A phenylalanine on one of the target's helices formed the center of this binding site, with nanobody side chains gathered around its ring. The target was a polymerase beta nucleotidyltransferase domain-containing protein from Phocaeicola, possibly a single domain of it. All structures and binding effects here were computed, and none was measured.

Target sequence: MFQYLKLVKSMLCLDECKAKLVSFKQCFGHEFGIKSIGIFGSVARQENREDSDLDIVVDIDNPTLSTMYTLKTVLTEMFHCEIDLVRFRSSLPPFLKQNIEKEAIYV

Starting nanobody: EVQLVESGGGLVQPGRSLTLSCAASGFTVSGSLMGWYRQAPGKQRELVAAIVSRVTRYADSVKGRFTISRDNAKNSIYLQMNSLRPEDTALYYCAADAFDPPGFDYWGQGTQVTVSS

Here is the predicted structure of the unmutated complex.
């Protein structure tokens, strides 16, 4: 019972994830200074499983640590899963930048 | 069936306060993007306040006077309206985003707020 309800509720679908991010960006993007936000990783590749993290990349004007923490908290509550939130910056490890460039689906 | 039912509107004097309530059914308000809109006669519907998780947004005209909040146990959102002005007179709507398509797709019937001497 408890596990069945969790399974029905928590399965990530790329189209649903995109729709949620579009709504969030439209309504709260300015408050966070979001220039762009997108999905990468297994959800973007449509290879994810029930327990997969949702990998999100953002480009944000002048974020504080509080900005990034709050954004991660909000997204976690919206998606009911662990969020791997990456701020795009030139100092990212090359493999991560390459993966984002290949895979990211921006809303 | 998704329903949003607003209450708490009325006639009040300038400078007074009102609390609007919106009871939701057919979905859970927790984690949902929800908001309050208002429409004065002859004007377009405008966003007053929005809430998702712990984050809120307000129209410039109401910042510092209005507060949106959520009570997950009652599956409801609220709008506390302080220091009311005649220009706040409008029909106030509760709205929820279904995320498919994006945008506020579910609306209540509205509750009238009239601020007048």
């Amino acid at each position: 019972m408890f596990q069945y309800l969790k399974l029905v509720k928590s399965m990530l679908c790329l189209d649903e994830c995109k729709a949620k991010l579009v709504s969030f960006k439209q309504c709260f993007g300015h408050e966070f200074g979001i220039k762009s936000i997108g999905i990468f990783g297994s959800v973007a590749r449509q290879e994810n499983r029930e327990d997969s993290d949702l990998d999100i990349v953002v480009d944000i004007d002048n974020p504080t640590l509080s900005t990034m923490y709050t954004l991660k908290t909000v997204l976690t509550e919206m998606f009911h899963c662990e969020i791997d939130l990456v701020r795009f910056r030139s100092s990212l490890p090359p493999f991560l930048k390459q993966n984002i460039e290949k895979e990211a689906i921006y809303v | 069936e998704v329903q949003l039912v607003e209450s708490g509107g009325g006639l009040v004097q300038p400078g007074r306060s009102l609390t609007l309530s919106c009871a939701a059914s057919g979905f859970t308000v927790s984690g949902s993007l929800m908001g309050w809109y208002r429409q004065a006669p002859g004007k377009q519907r405008e966003l007053v306040a929005a809430i998702v998780s712990r984050v809120t947004r307000y129209a410039d005209s109401v910042k510092g006077r209005f507060t949106i909040s959520r009570d997950n146990a009652k599956n409801s959102i609220y709008l506390q309206m302080n220091s009311l002005r005649p220009e706040d007179t409008a029909l106030y709507y509760c709205a929820a985003d279904a995320f498919d398509p994006p945008g506020f797709d579910y609306w209540g019937q509205g509750t009238q707020v009239t601020v007048s001497s």

Numbering is sequential along each chain, with no antibody scheme. Initially, binder L33, A50, V52, V55 and R57 surrounded that phenylalanine, target F28, while CDR3 lay against the target helix around A19 and S23. Each variant was built on the best design so far, called the parent sequence, and compared with it. All changes were in the binder.

## Variant 1: G31W and V55M

G31W with V55M was predicted to destabilize the complex severely. V55 had nestled against target F28, F32 and V74, while G31 grazed target E77 and M78. The variant could not be placed reliably, so crowding by either larger side chain was only a possible explanation.

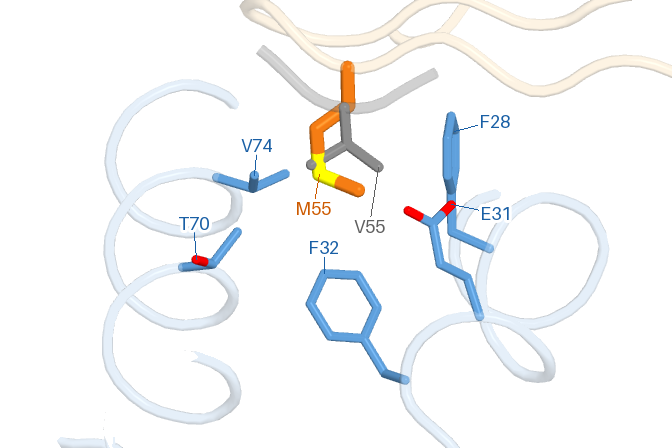
V55M is shown with the old side chain in gray, the new one in orange, and target residues including F28, F32 and V74 in blue. These views use one predicted model apiece and draw its polar contacts as dashes; the discussion ignores those that don't recur across predictions.

## Variant 2: R54V and A98P

Pairing R54V with A98P was inferior by the score. R54 had rested on target T73, whereas valine only skimmed target T70 and V74. Position 98 had no steady contact in either form. Proline may have strained CDR3, but the two effects could not be separated.

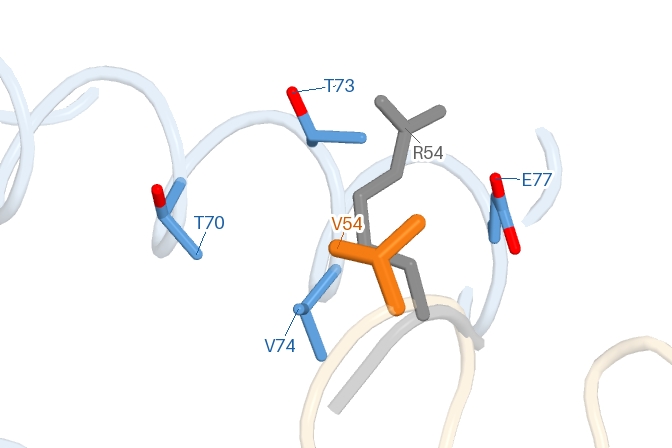
R54V is shown beside target T70, T73 and V74.

## Variant 3: R57S and P102A

Together, R57S and P102A were predicted to destabilize the complex. Serine kept the hydrogen bond to the target C27 backbone but lost the salt bridge to target E31. Alanine gave up proline's packing against target A19, V22 and S23, and the nanobody shifted. Either loss could have contributed.

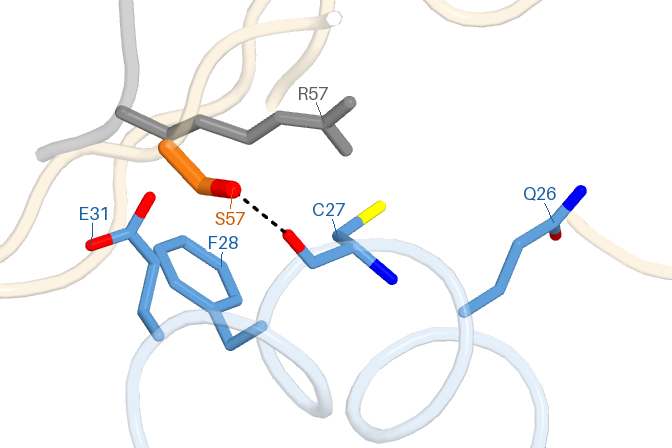
R57S appears with target C27, F28 and E31.

## Variant 4: G31I and R57S

The variant carrying G31I and R57S was far inferior by the score, and no dependable binding geometry emerged. Plausibly, isoleucine was too bulky beside target E77 and M78, while serine lacked the charge to pair with target E31.

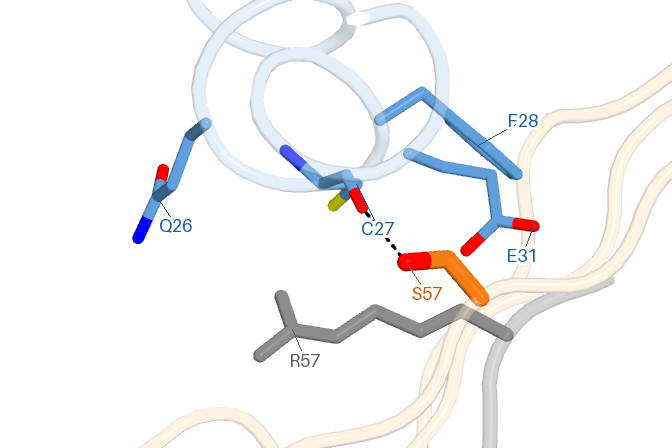
Target Q26, C27, F28 and E31 are drawn around R57S.

## Variant 5: V55Y and T56W

Strong destabilization was predicted for V55Y with T56W. V55 had occupied the hydrophobic patch at target F28, F32 and V74, and T56 had brushed its edge. Adjacent aromatics may not have fitted, although the model was too uncertain to show their contacts.

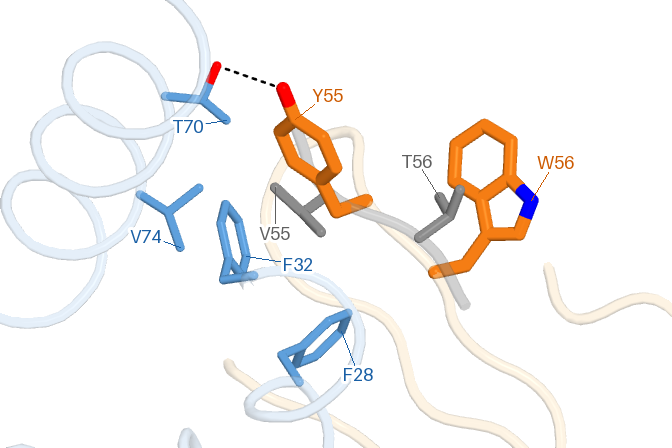
V55Y and T56W are shown with target F28, F32 and V74.

## Variant 6: R54Y and D97S

R54Y and D97S left the score about level and were not kept. Tyrosine retained contact with target T73 and added a hydrogen bond to target T70. Serine, like aspartate, hydrogen-bonded to target S23. Packing lost elsewhere, including binder V55 against target V74, may have offset any gain.

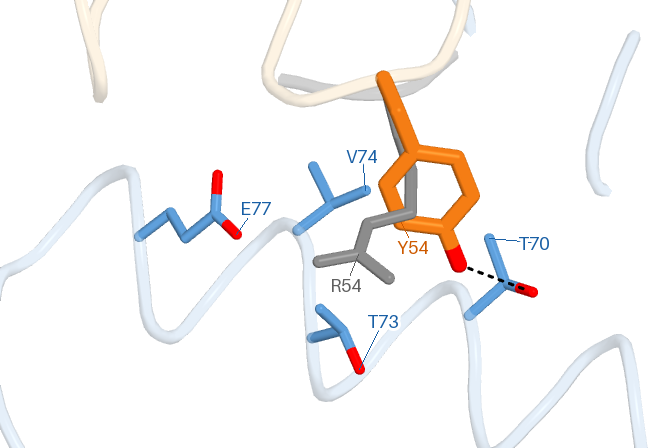
R54Y appears beside target T70 and T73.

## Variant 7: R57K and P101K

R57K plus P101K was predicted to stabilize the complex, and this variant became the parent sequence. Lysine preserved arginine's interactions, including the salt bridge to target E31, and added packing against target C27. K101 lightly touched target A19 and S23, where proline had made no steady contact. A closer fit at 57 may have helped, but neither change was tested alone.

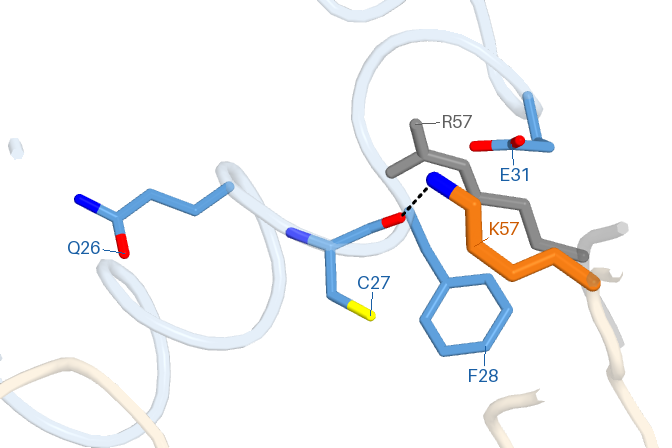
R57K is drawn with target C27, F28 and E31.

## Variant 8: S30R and F99D

S30R with F99D was superior by the score, and both were carried forward. Position 30 grazed target H80 before and after. F99 by now made only glancing contact with target E16 and K20, and aspartate made no steady contact at all. These contacts did not explain the gain.

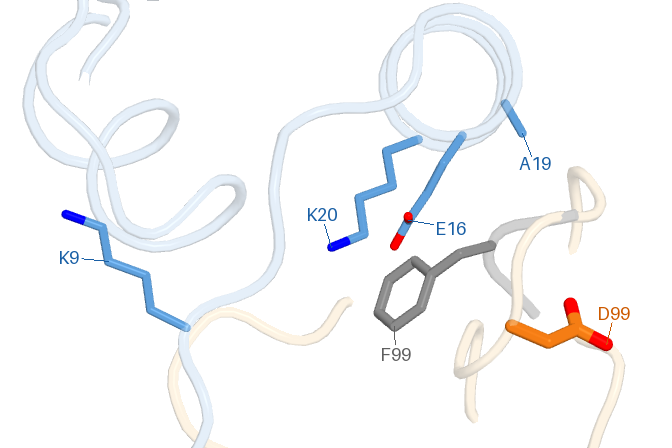
F99D is shown with target E16, A19 and K20.

## Variant 9: R54T and V55F

By the score, R54T with V55F was far inferior. Threonine lost arginine's packing against target T70 and T73. Phenylalanine still met target F28 and F32 but exchanged target V74 for E31, suggesting that the ring was too large for valine's place.

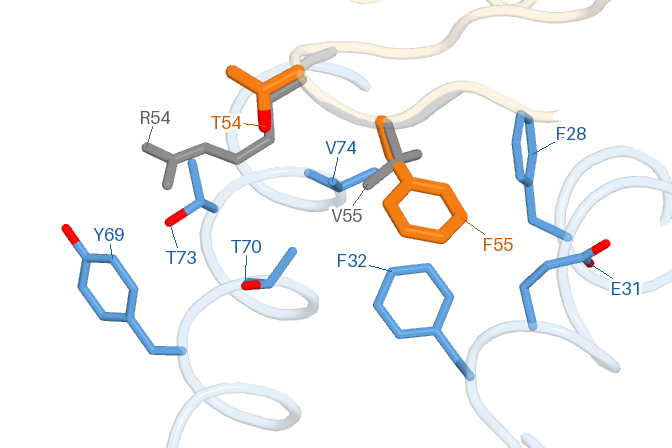
V55F and R54T appear with target F28, E31, F32, T70, T73 and V74.

## Variant 10: G26E and S53G

G26E and S53G were predicted to destabilize the complex. S53 had packed against target V74 and E77 and hydrogen-bonded to the latter, whereas glycine kept only a faint touch on that glutamate. Binder E26 merely brushed target F2, making the missing hydroxyl the likelier cause.

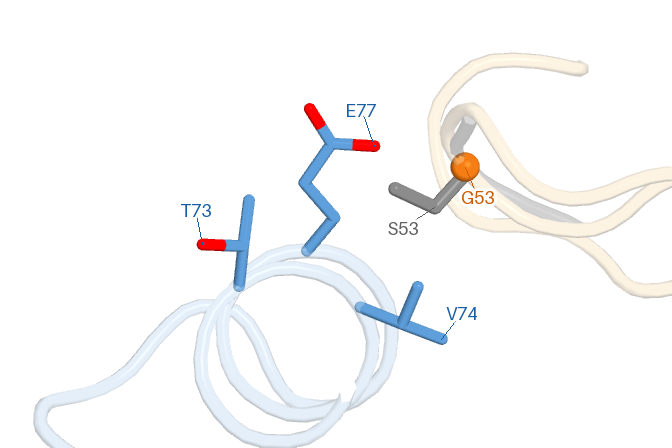
S53G is shown beside target V74 and E77.

## Variant 11: F27E and G31R

Combining F27E with G31R was predicted to destabilize the complex greatly. Arginine, like glycine, only skimmed target E77 and M78, and it added a light touch on target H80. Position 27 had no steady target contact either way. Since phenylalanine there commonly supports the CDR1 fold, either change might have distorted the loop.

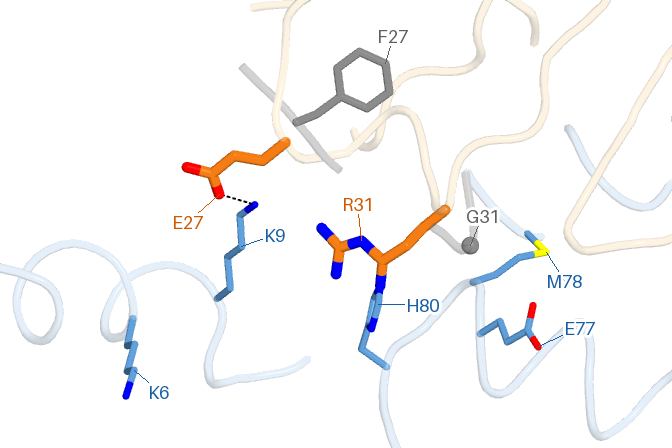
G31R and F27E are drawn with target K6, K9, E77, M78 and H80.

## Variant 12: K57S and P102R

K57S with P102R proved far inferior by the score. Serine forfeited the salt bridge to target E31, and arginine lost proline's packing against target A19 and V22. New contacts from binder L47 and A50 to target C27 apparently could not compensate.

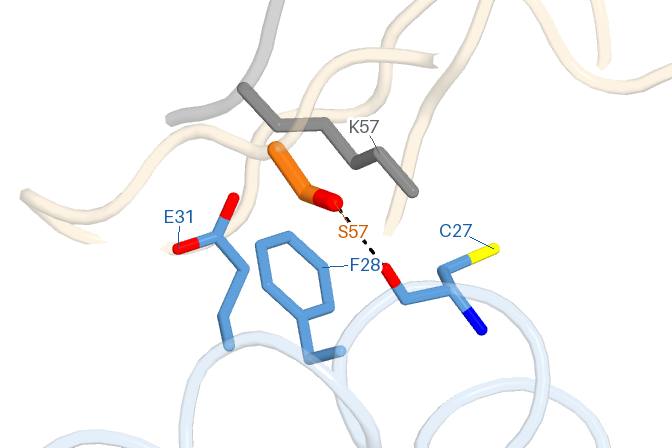
K57S appears alongside target C27, F28 and E31.

## Variant 13: R54V and V55A

R54V and V55A were predicted to stabilize the complex, and both entered the parent sequence. Valine replaced arginine's packing against target T70 and T73 with light touches on target T70 and V74. Alanine held target F28 and F32 but released V74. The reduced contact did not account for the gain. Since R54V had also appeared in an inferior variant, an easier fit at 55 was plausible but unproven.

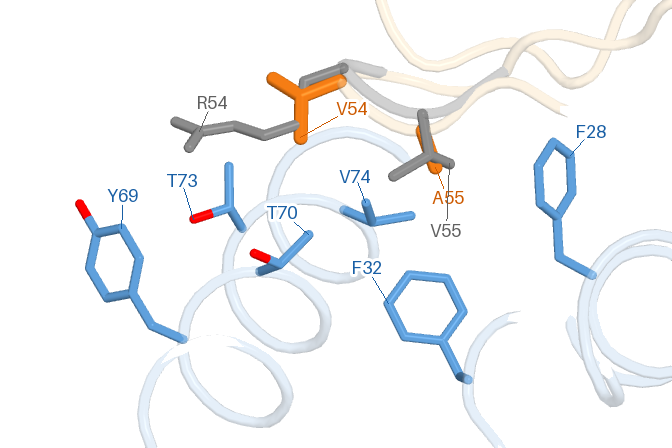
V55A and R54V are shown with target F28, F32, T70, T73 and V74.

## Variant 14: L33I and D105Q

Predicted stability was essentially unchanged by L33I with D105Q, and the parent sequence stayed. Isoleucine kept target S23 and C27 while trading target F28 for F24 and M78, perhaps an even hydrophobic exchange. Position 105 made no steady contact in either form.

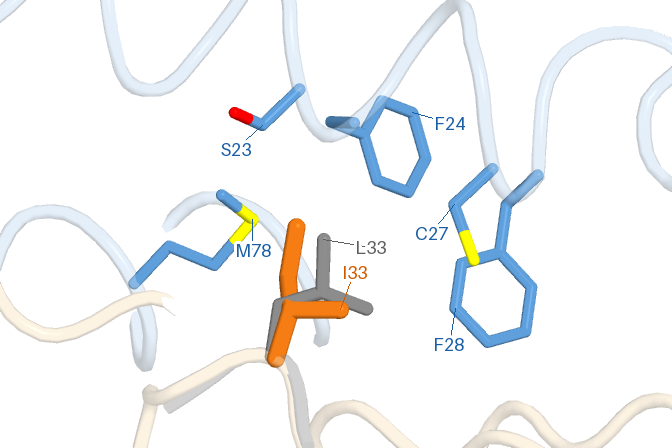
L33I is drawn among target S23, F24, C27, F28 and M78.

## Variant 15: S32T and D100N

S32T with D100N roughly tied the parent sequence by the score and was not adopted. Asparagine stayed against target E16 and removed a close pairing of negative charges, which suggested that this repulsion cost little. Neither residue at 32 engaged the target steadily.

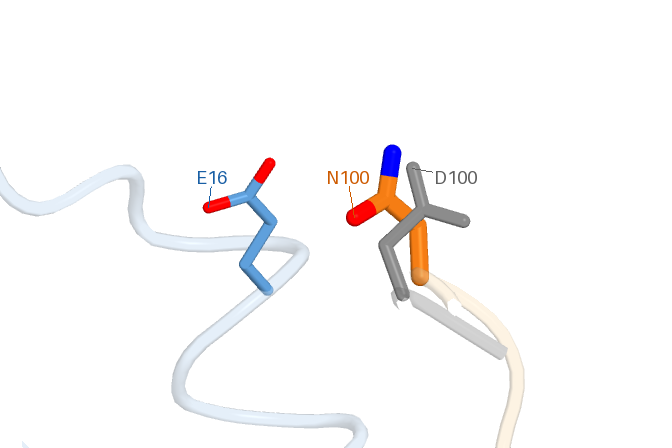
D100N is shown next to target E16.

## Variant 16: V52A and T56I

The V52A and T56I variant was inferior by the score. V52 had reached target F24, F28, V74 and M78, whereas alanine reached only F28. Position 56 grazed that ring before and after, so lost hydrophobic packing at 52 was the likelier cause.

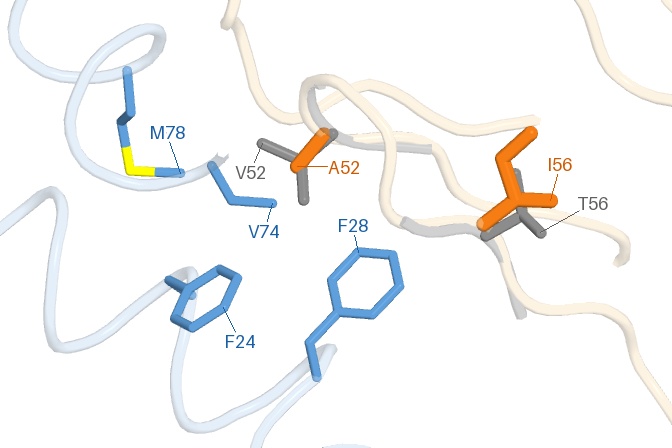
V52A and T56I appear with target F24, F28, V74 and M78.

## The resulting design

The best design was variant 13, carrying S30R, R54V, V55A, R57K, F99D and P101K. It was far superior to the start by the score, and its interface was modelled with confidence.

Final nanobody: EVQLVESGGGLVQPGRSLTLSCAASGFTVRGSLMGWYRQAPGKQRELVAAIVSVATKYADSVKGRFTISRDNAKNSIYLQMNSLRPEDTALYYCAADADDKPGFDYWGQGTQVTVSS

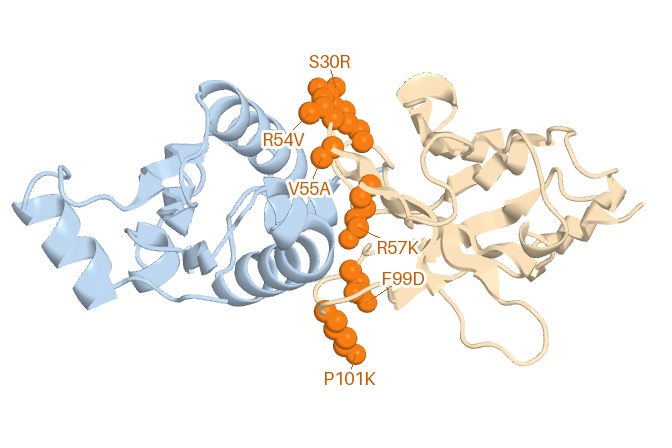
The final complex is shown with the target in pale blue, the binder in pale orange, and side chains that differ from the start as orange spheres.

The predictions favored compact hydrophobic side chains around target F28, supplied by binder L33, A50, V52 and A55. Position 52 appeared to need valine's reach, 55 suited alanine or valine, and 33 accepted leucine or isoleucine. Around this core, they favored serine at 53 for target E77, a positive charge at 57 for target E31, a hydrogen-bonding side chain at 97 for target S23, and proline at 102 against target A19 and V22. Position 54 was more permissive.

Because the changes came in pairs, these preferences remained inferences. The predictions argued against bulky residues at binder positions 31 and 55, against trimming 52 or 53, and against giving up the charge at 57 or the proline at 102.